# Nanobody substitutions against an archaeal elongation factor 1-beta

The target was elongation factor 1-beta from a Thermoplasmatales archaeon, and the sequence used may represent one domain of the protein.

Target sequence: MGKVAIKFKLMPSDVSLNLESIKEQADKIMPHYAKIVKKEISPVAFGLKALFLTVVMPDQSPDEIVEKLEKIEGIESVTVEEVGLI

Starting nanobody (VHH) sequence: QVQLVESGGGLVQPGGSLRLSCAASGSISSNSVMGWYRQAPGKQRELVAHITSSGRTYYADSVKGRFTISRDNAKNTVYLQMNSLKPEDTAVYYCNEYDWEKWLNSNSSISELASWGQGTQVTVSS

Residues are numbered sequentially along each chain, without an antibody numbering scheme. The site comprised the target's strand residues V4, A5, K7, K38, E40, T54 and E82 to L85, together with its loop residues M1, G2, D59 and I86. In the starting complex, the binder's CDR1 and CDR2 gathered around target L85, while CDR3 reached from the target's C-terminal residues to K38 and E40.

All structures were computer models, and their effects on binding were predicted rather than measured. Each step was built on, and compared with, the best design so far.

## Step 1: N105A

N105A in CDR3 left the modelled interface essentially unchanged. The asparagine had no consistent contact with the target, and alanine only grazed target K38, so there was apparently little to lose by shortening the side chain. The starting design was kept.

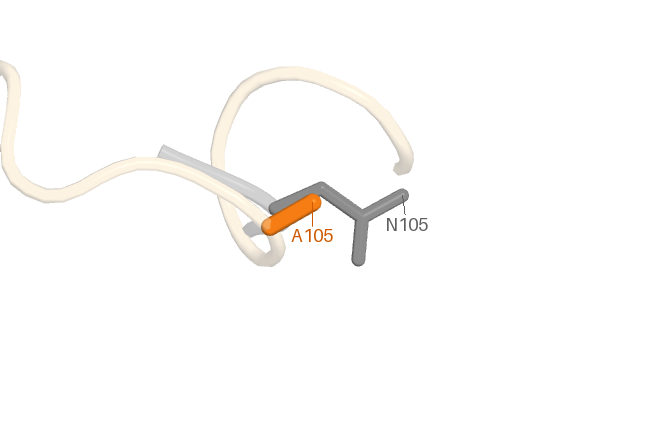
Close-up of N105A, with the old side chain in gray and the new one in orange; target residues, blue in the close-ups, were too distant to be drawn here. Each close-up shows one of several predicted models, with close polar atoms joined by dashes; the text counts only contacts that most of the models share.

## Step 2: Y58R

With Y58R in CDR2, the modelled interaction got stronger. The tyrosine had rested against target V4, D59, V83 and L85. Arginine gave up V4, retained V83 and L85, and formed a salt bridge with D59. It probably suited this spot because its aliphatic stem could lie along the hydrophobic residues while its positive tip met the carboxylate. In CDR3, binder L104 also moved from target I86 to V37 and V56. Y58R was carried forward.

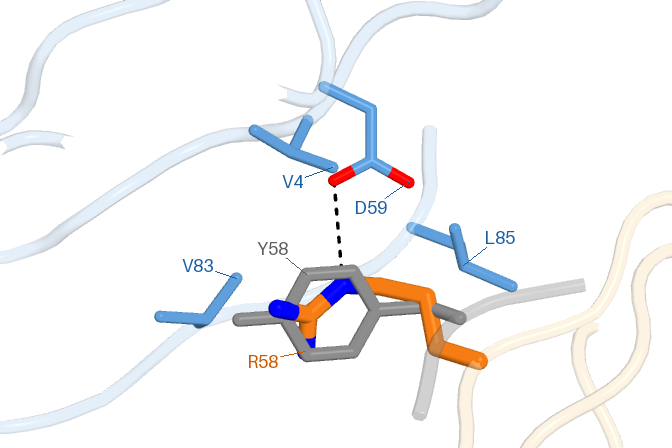
Y58R shown with target V4, D59, V83 and L85.

## Step 3: N105Q + N107R

The CDR3 pair N105Q + N107R made no appreciable difference to predicted affinity. Binder position 105 went from a marginal contact with target K38 to a backbone hydrogen bond with it. At 107, arginine replaced the asparagine's hydrogen bond to target E40 with a salt bridge and added a hydrogen bond to S42, while binder L104 lost target V56. The new polar contacts may have done little more than repay the cost of displacing water. Neither substitution was kept.

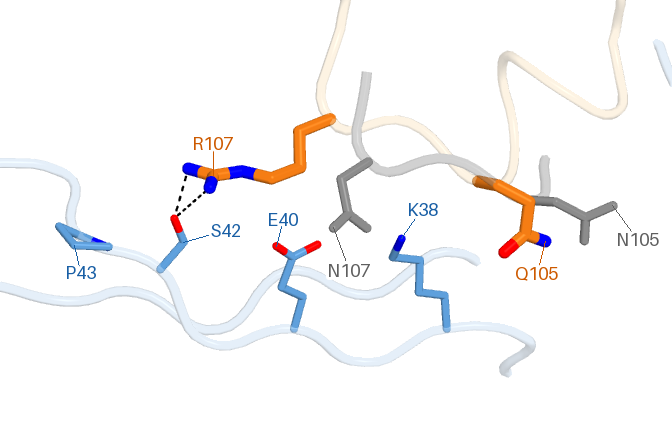
N105Q + N107R shown with target K38, E40, S42 and P43.

## Step 4: I51W + R56A

The modelled interface deteriorated when I51W + R56A was introduced into CDR2. Binder R56 had lain against target G2 and hydrogen-bonded to the backbone of K3 and I86, whereas alanine merely brushed G2 and L85. Tryptophan at 51 lost the isoleucine's faint contact with L85. Binder R58 also lost target V83, and L104 traded V37 and V56 for A5. Either the shortened side chain at 56 or the added bulk at 51 could have been responsible, and the pair was discarded.

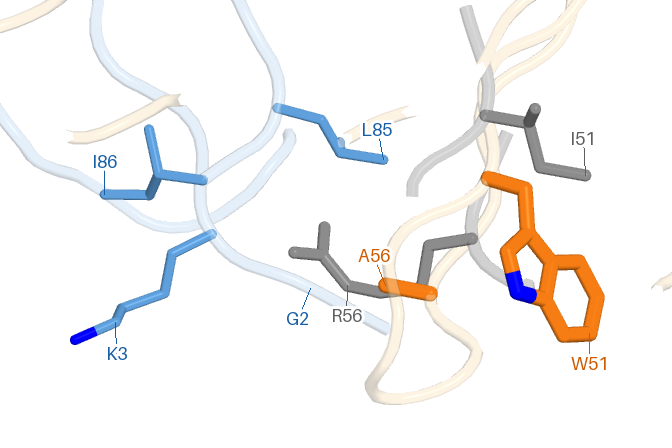
I51W + R56A shown with target G2, K3, L85 and I86.

## Step 5: R56W

R56W alone left the modelled interaction about as strong as before. The arginine's hydrogen bonds to the target backbone disappeared, but the indole covered target M1, G2 and L85, and binder H50 gained a contact with target G84. Nonpolar contact seemed to compensate for the lost polar bonds without exceeding them. R56 stayed in place.

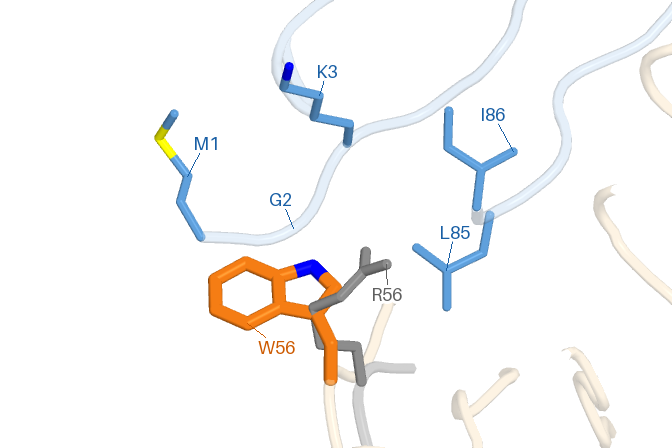
R56W shown with target M1, G2, K3, L85 and I86.

## Step 6: W103Q

W103Q in CDR3 was expected to reduce affinity sharply. The tryptophan had spanned target A5, E82, G84 and I86 and made a hydrogen bond to E82. Glutamine retained none of this, making only a backbone hydrogen bond to K38. Binder L104 lost target V37, although H50 gained G84. Small residues such as alanine and glycine leave room for a broad ring to lie close against a strand, a space that a flexible amide probably could not fill. W103 was retained.

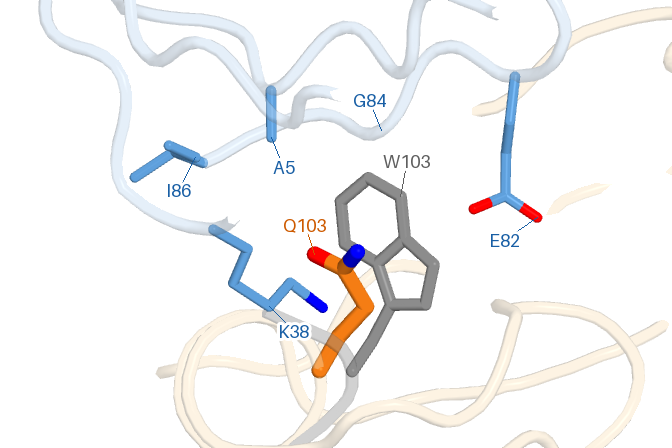
W103Q shown with target A5, K38, E82, G84 and I86.

## Step 7: L104I

The modelled interface improved with L104I in CDR3. Leucine had contacted target V37 and V56, whereas isoleucine sat against T54. Branching nearer the backbone may have fitted the strand surface better or steadied the loop, but the contacts alone did not explain the gain. The design with Y58R + L104I became the best design so far.

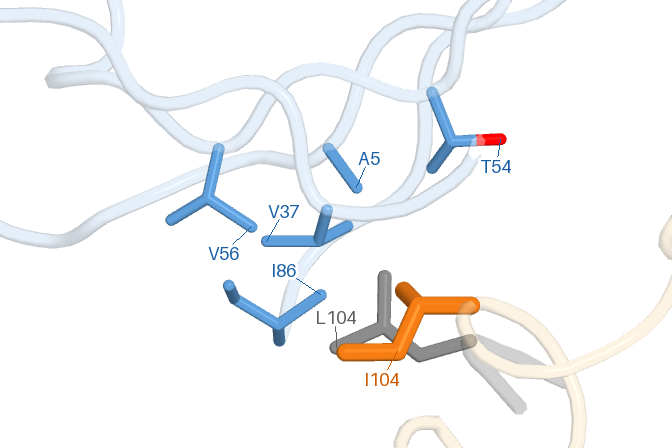
L104I shown with target A5, V37, T54, V56 and I86.

## Step 8: R56W

Repeated in the presence of I104, R56W again had no clear effect on predicted affinity. Tryptophan exchanged the hydrogen bonds to the backbone of target K3 and I86 for contact with M1, retaining G2 but this time not engaging L85. Binder H50 once more reached target G84. The trade appeared even, and the substitution was not adopted.

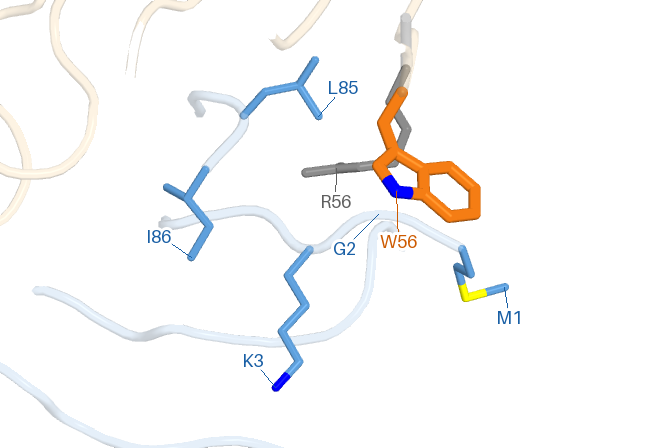
R56W shown with target M1, G2, K3, L85 and I86.

## Step 9: N107T

After N107T in CDR3, the modelled interface was comparable to that of the best design so far. Threonine stayed against target E40 but lacked the asparagine's hydrogen bond to it, suggesting that this bond contributed little. N107 was kept.

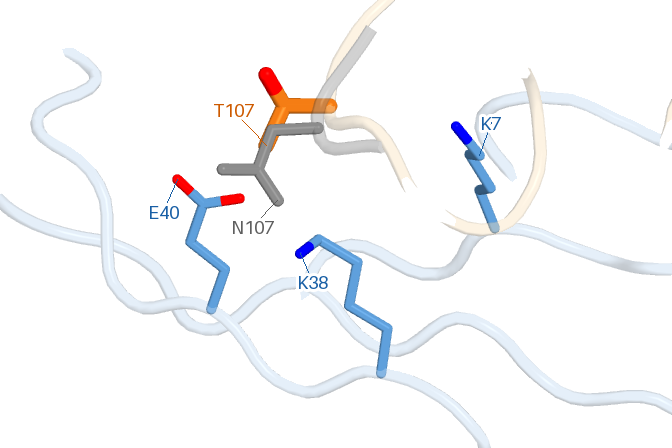
N107T shown with target K7, K38 and E40.

## Step 10: Y98T + N107R

Combining Y98T + N107R in CDR3 neither strengthened nor weakened the modelled interaction noticeably. Threonine lost the tyrosine's hydrogen bond to the backbone of target L85, and binder V33 lost its contact with the same residue. Arginine at 107 extended over target E40, S42 and F52, hydrogen-bonding to S42 in place of E40. A loss at one position may have masked a gain at the other, or both effects may have been small. The pair was set aside.

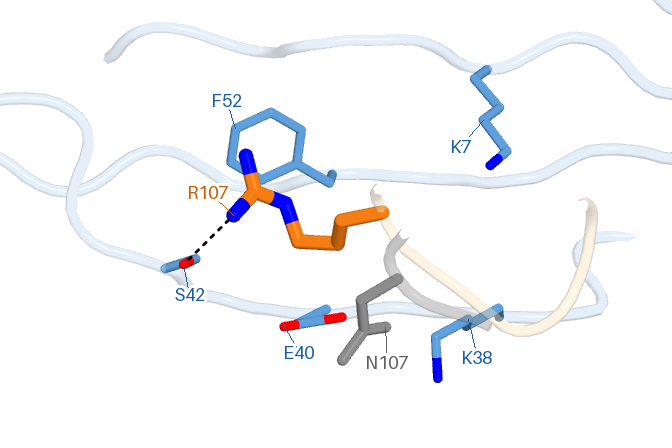
N107R shown with target K7, K38, E40, S42 and F52.

## Step 11: I51Y + S106Q

I51Y + S106Q, spanning CDR2 and CDR3, made the modelled interaction much weaker. Binder position 106 kept its backbone hydrogen bond to target K7, while tyrosine at 51 made no lasting target contact. Binder V33 and Y98 both lost their contacts with target L85, and N107 switched its hydrogen bond from E40 to S42. As in step 4, an aromatic residue at 51 may have disturbed the surrounding binder structure, but its effect was never isolated. Both substitutions were dropped.

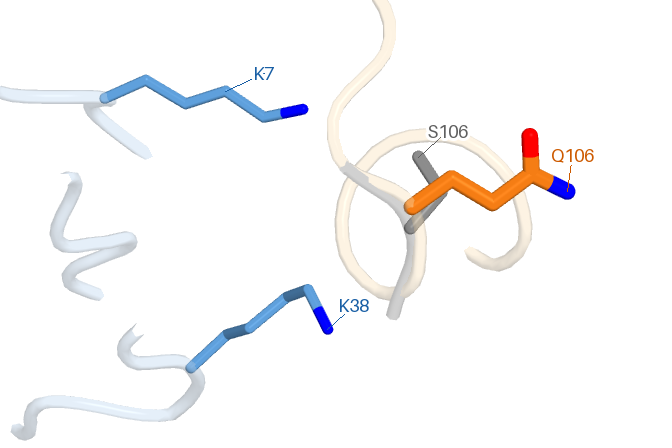
S106Q shown with target K7 and K38.

## Step 12: R58Y + N107Y

A large deterioration of the modelled interface followed R58Y + N107Y. Restoring tyrosine at CDR2 position 58 preserved contact with target V83 and L85 but removed the salt bridge to D59. Tyrosine at CDR3 position 107 lay against target K38 and E40 without the former hydrogen bond. Binder W103 and S106 also lost their backbone hydrogen bonds to target K7, with S106 turning to K38. Step 2 suggested that the missing salt bridge mattered, although the changes in CDR3 may have added to the loss. The pair was not retained.

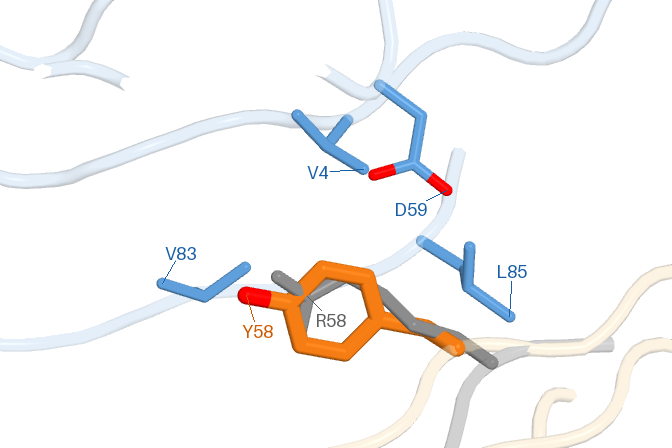
R58Y shown with target V4, D59, V83 and L85.

## Step 13: V33W

In CDR1, V33W was expected to reduce affinity substantially. Valine had contacted target L85, and tryptophan reached both L85 and I86, so the contacts did not account for the result. One possibility is that the indole crowded a space already shared by several binder side chains. V33 was kept.

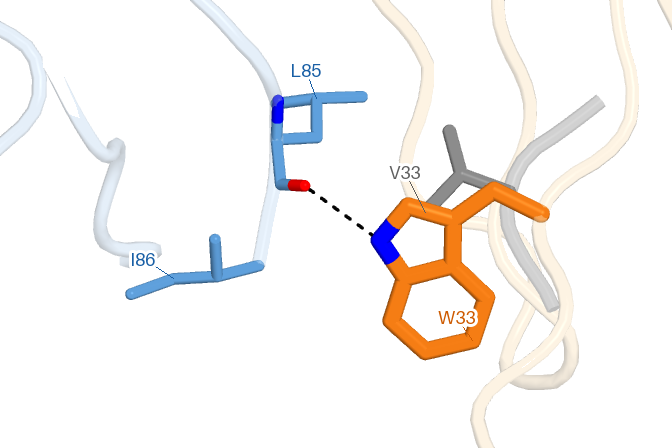
V33W shown with target L85 and I86.

## Step 14: R58K

Predicted affinity held level with R58K in CDR2. Lysine maintained the salt bridge to target D59 and the contact with L85, although it lost V83. This suggested that a positive charge on a long side chain mattered more than the particular shape of arginine. With no advantage to lysine, R58 remained.

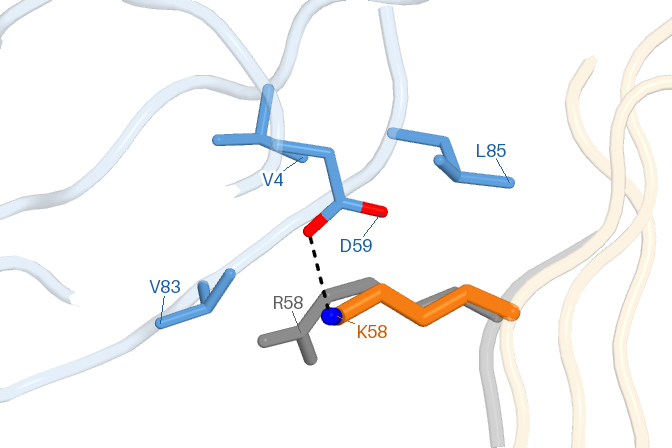
R58K shown with target V4, D59, V83 and L85.

## Step 15: N105Y

N105Y in CDR3 produced no real change in the modelled interaction. The aromatic ring settled against target V37, where asparagine had only skimmed K38. The added contact seemed too peripheral to matter, and the substitution was not taken up.

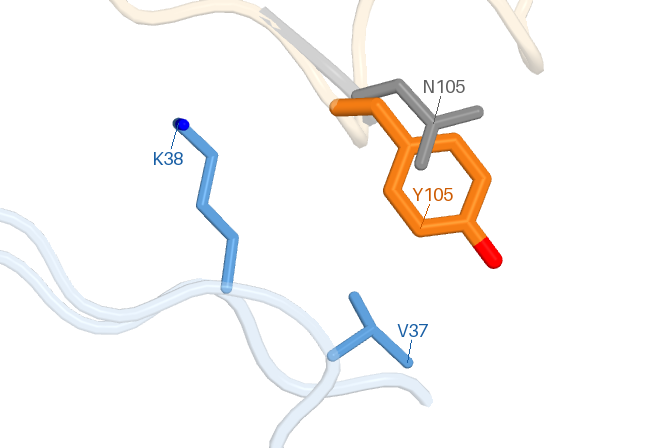
N105Y shown with target V37 and K38.

## Step 16: T52S + R56W

Together, T52S + R56W in CDR2 were expected to enhance affinity. Threonine had rested on target L85, whereas serine made only light contact with L85 and I86. Tryptophan gave up the arginine's hydrogen bonds to the target backbone and covered M1, G2 and L85. Binder H50 gained target G84, and N107 lost its hydrogen bond to E40.

Because R56W alone had been neutral on the same design, T52S evidently contributed, perhaps by making room for the indole beside L85. Serine was not tested alone, so whether it needed the tryptophan remained unknown. Both substitutions were carried forward.

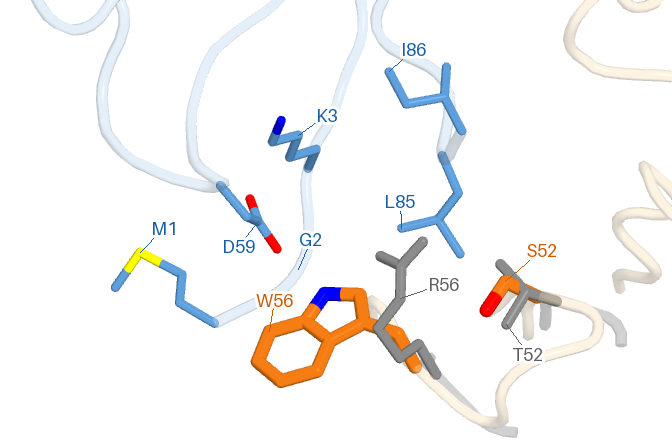
T52S + R56W shown with target M1, G2, K3, D59, L85 and I86.

## Step 17: Y98F

The modelled interaction got weaker with Y98F in CDR3. Removing the hydroxyl abolished the hydrogen bond to the backbone of target L85, leaving only a glancing contact. Binder H50 also lost target G84, and W56 lost L85. The hydroxyl may have helped hold this cluster together, although the same bond was lost without a net penalty in step 10, alongside N107R and with a different CDR2. Y98 was retained.

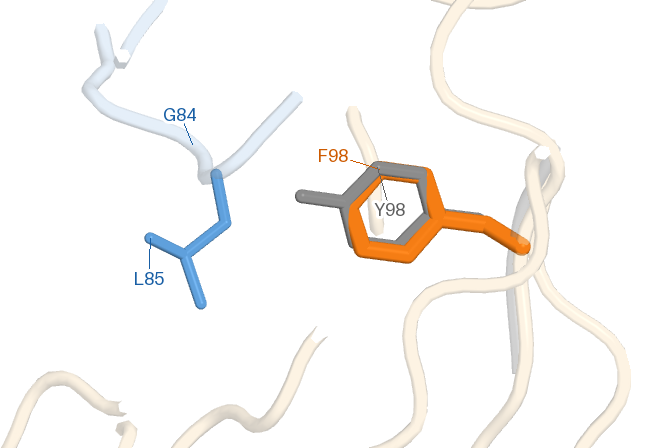
Y98F shown with target G84 and L85.

## Step 18: N105T

N105T in CDR3 left the modelled interface much as it was. Threonine, like asparagine, only brushed target K38, consistent with the tolerance of this position for other side chains. It was not adopted.

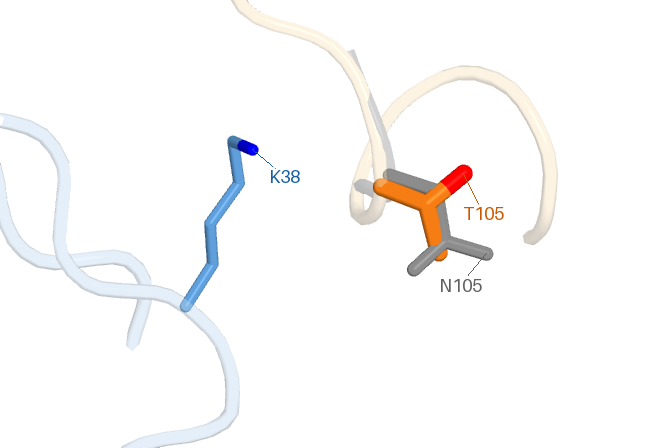
N105T shown with target K38.

## The resulting design

The best design overall came from step 16 and carried T52S + R56W + Y58R + L104I. Its modelled interaction was much stronger than that of the starting nanobody, and its interface was predicted with confidence.

Final sequence: QVQLVESGGGLVQPGGSLRLSCAASGSISSNSVMGWYRQAPGKQRELVAHISSSGWTRYADSVKGRFTISRDNAKNTVYLQMNSLKPEDTAVYYCNEYDWEKWINSNSSISELASWGQGTQVTVSS

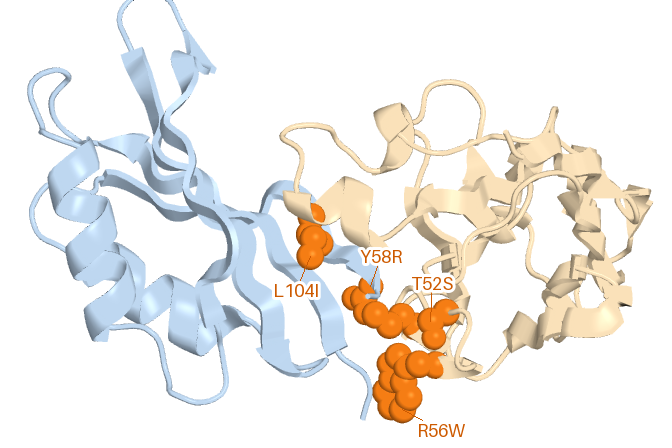
The whole final complex, with the target in pale blue, the binder in pale orange and the side chains that differ from the start as orange spheres.

## What the predictions favored at this site

The interface centred on the target's C-terminal residues, E82 to I86. The predictions favored tryptophan at binder position 103, lying across target A5 and G84 and hydrogen-bonding to E82, and arginine or lysine at 58, paired with target D59. Around target L85, they favored a compact valine at binder 33, tyrosine over phenylalanine at 98, and serine at 52 combined with tryptophan at 56. Isoleucine was preferred to leucine at 104, against target T54. Binder W100 and I110 contacted target I86 and E82, respectively, but were never varied.

The predictions argued against tryptophan at binder position 33, glutamine at 103 and removal of the positive charge at 58. Aromatic residues at 51, alanine at 56, glutamine at 106 and tyrosine at 107 also warranted caution, although each appeared only within an unfavorable pair. Position 105 tolerated every side chain tried, and extra contacts from 105 or 107 near target K38 and E40 brought no net predicted benefit.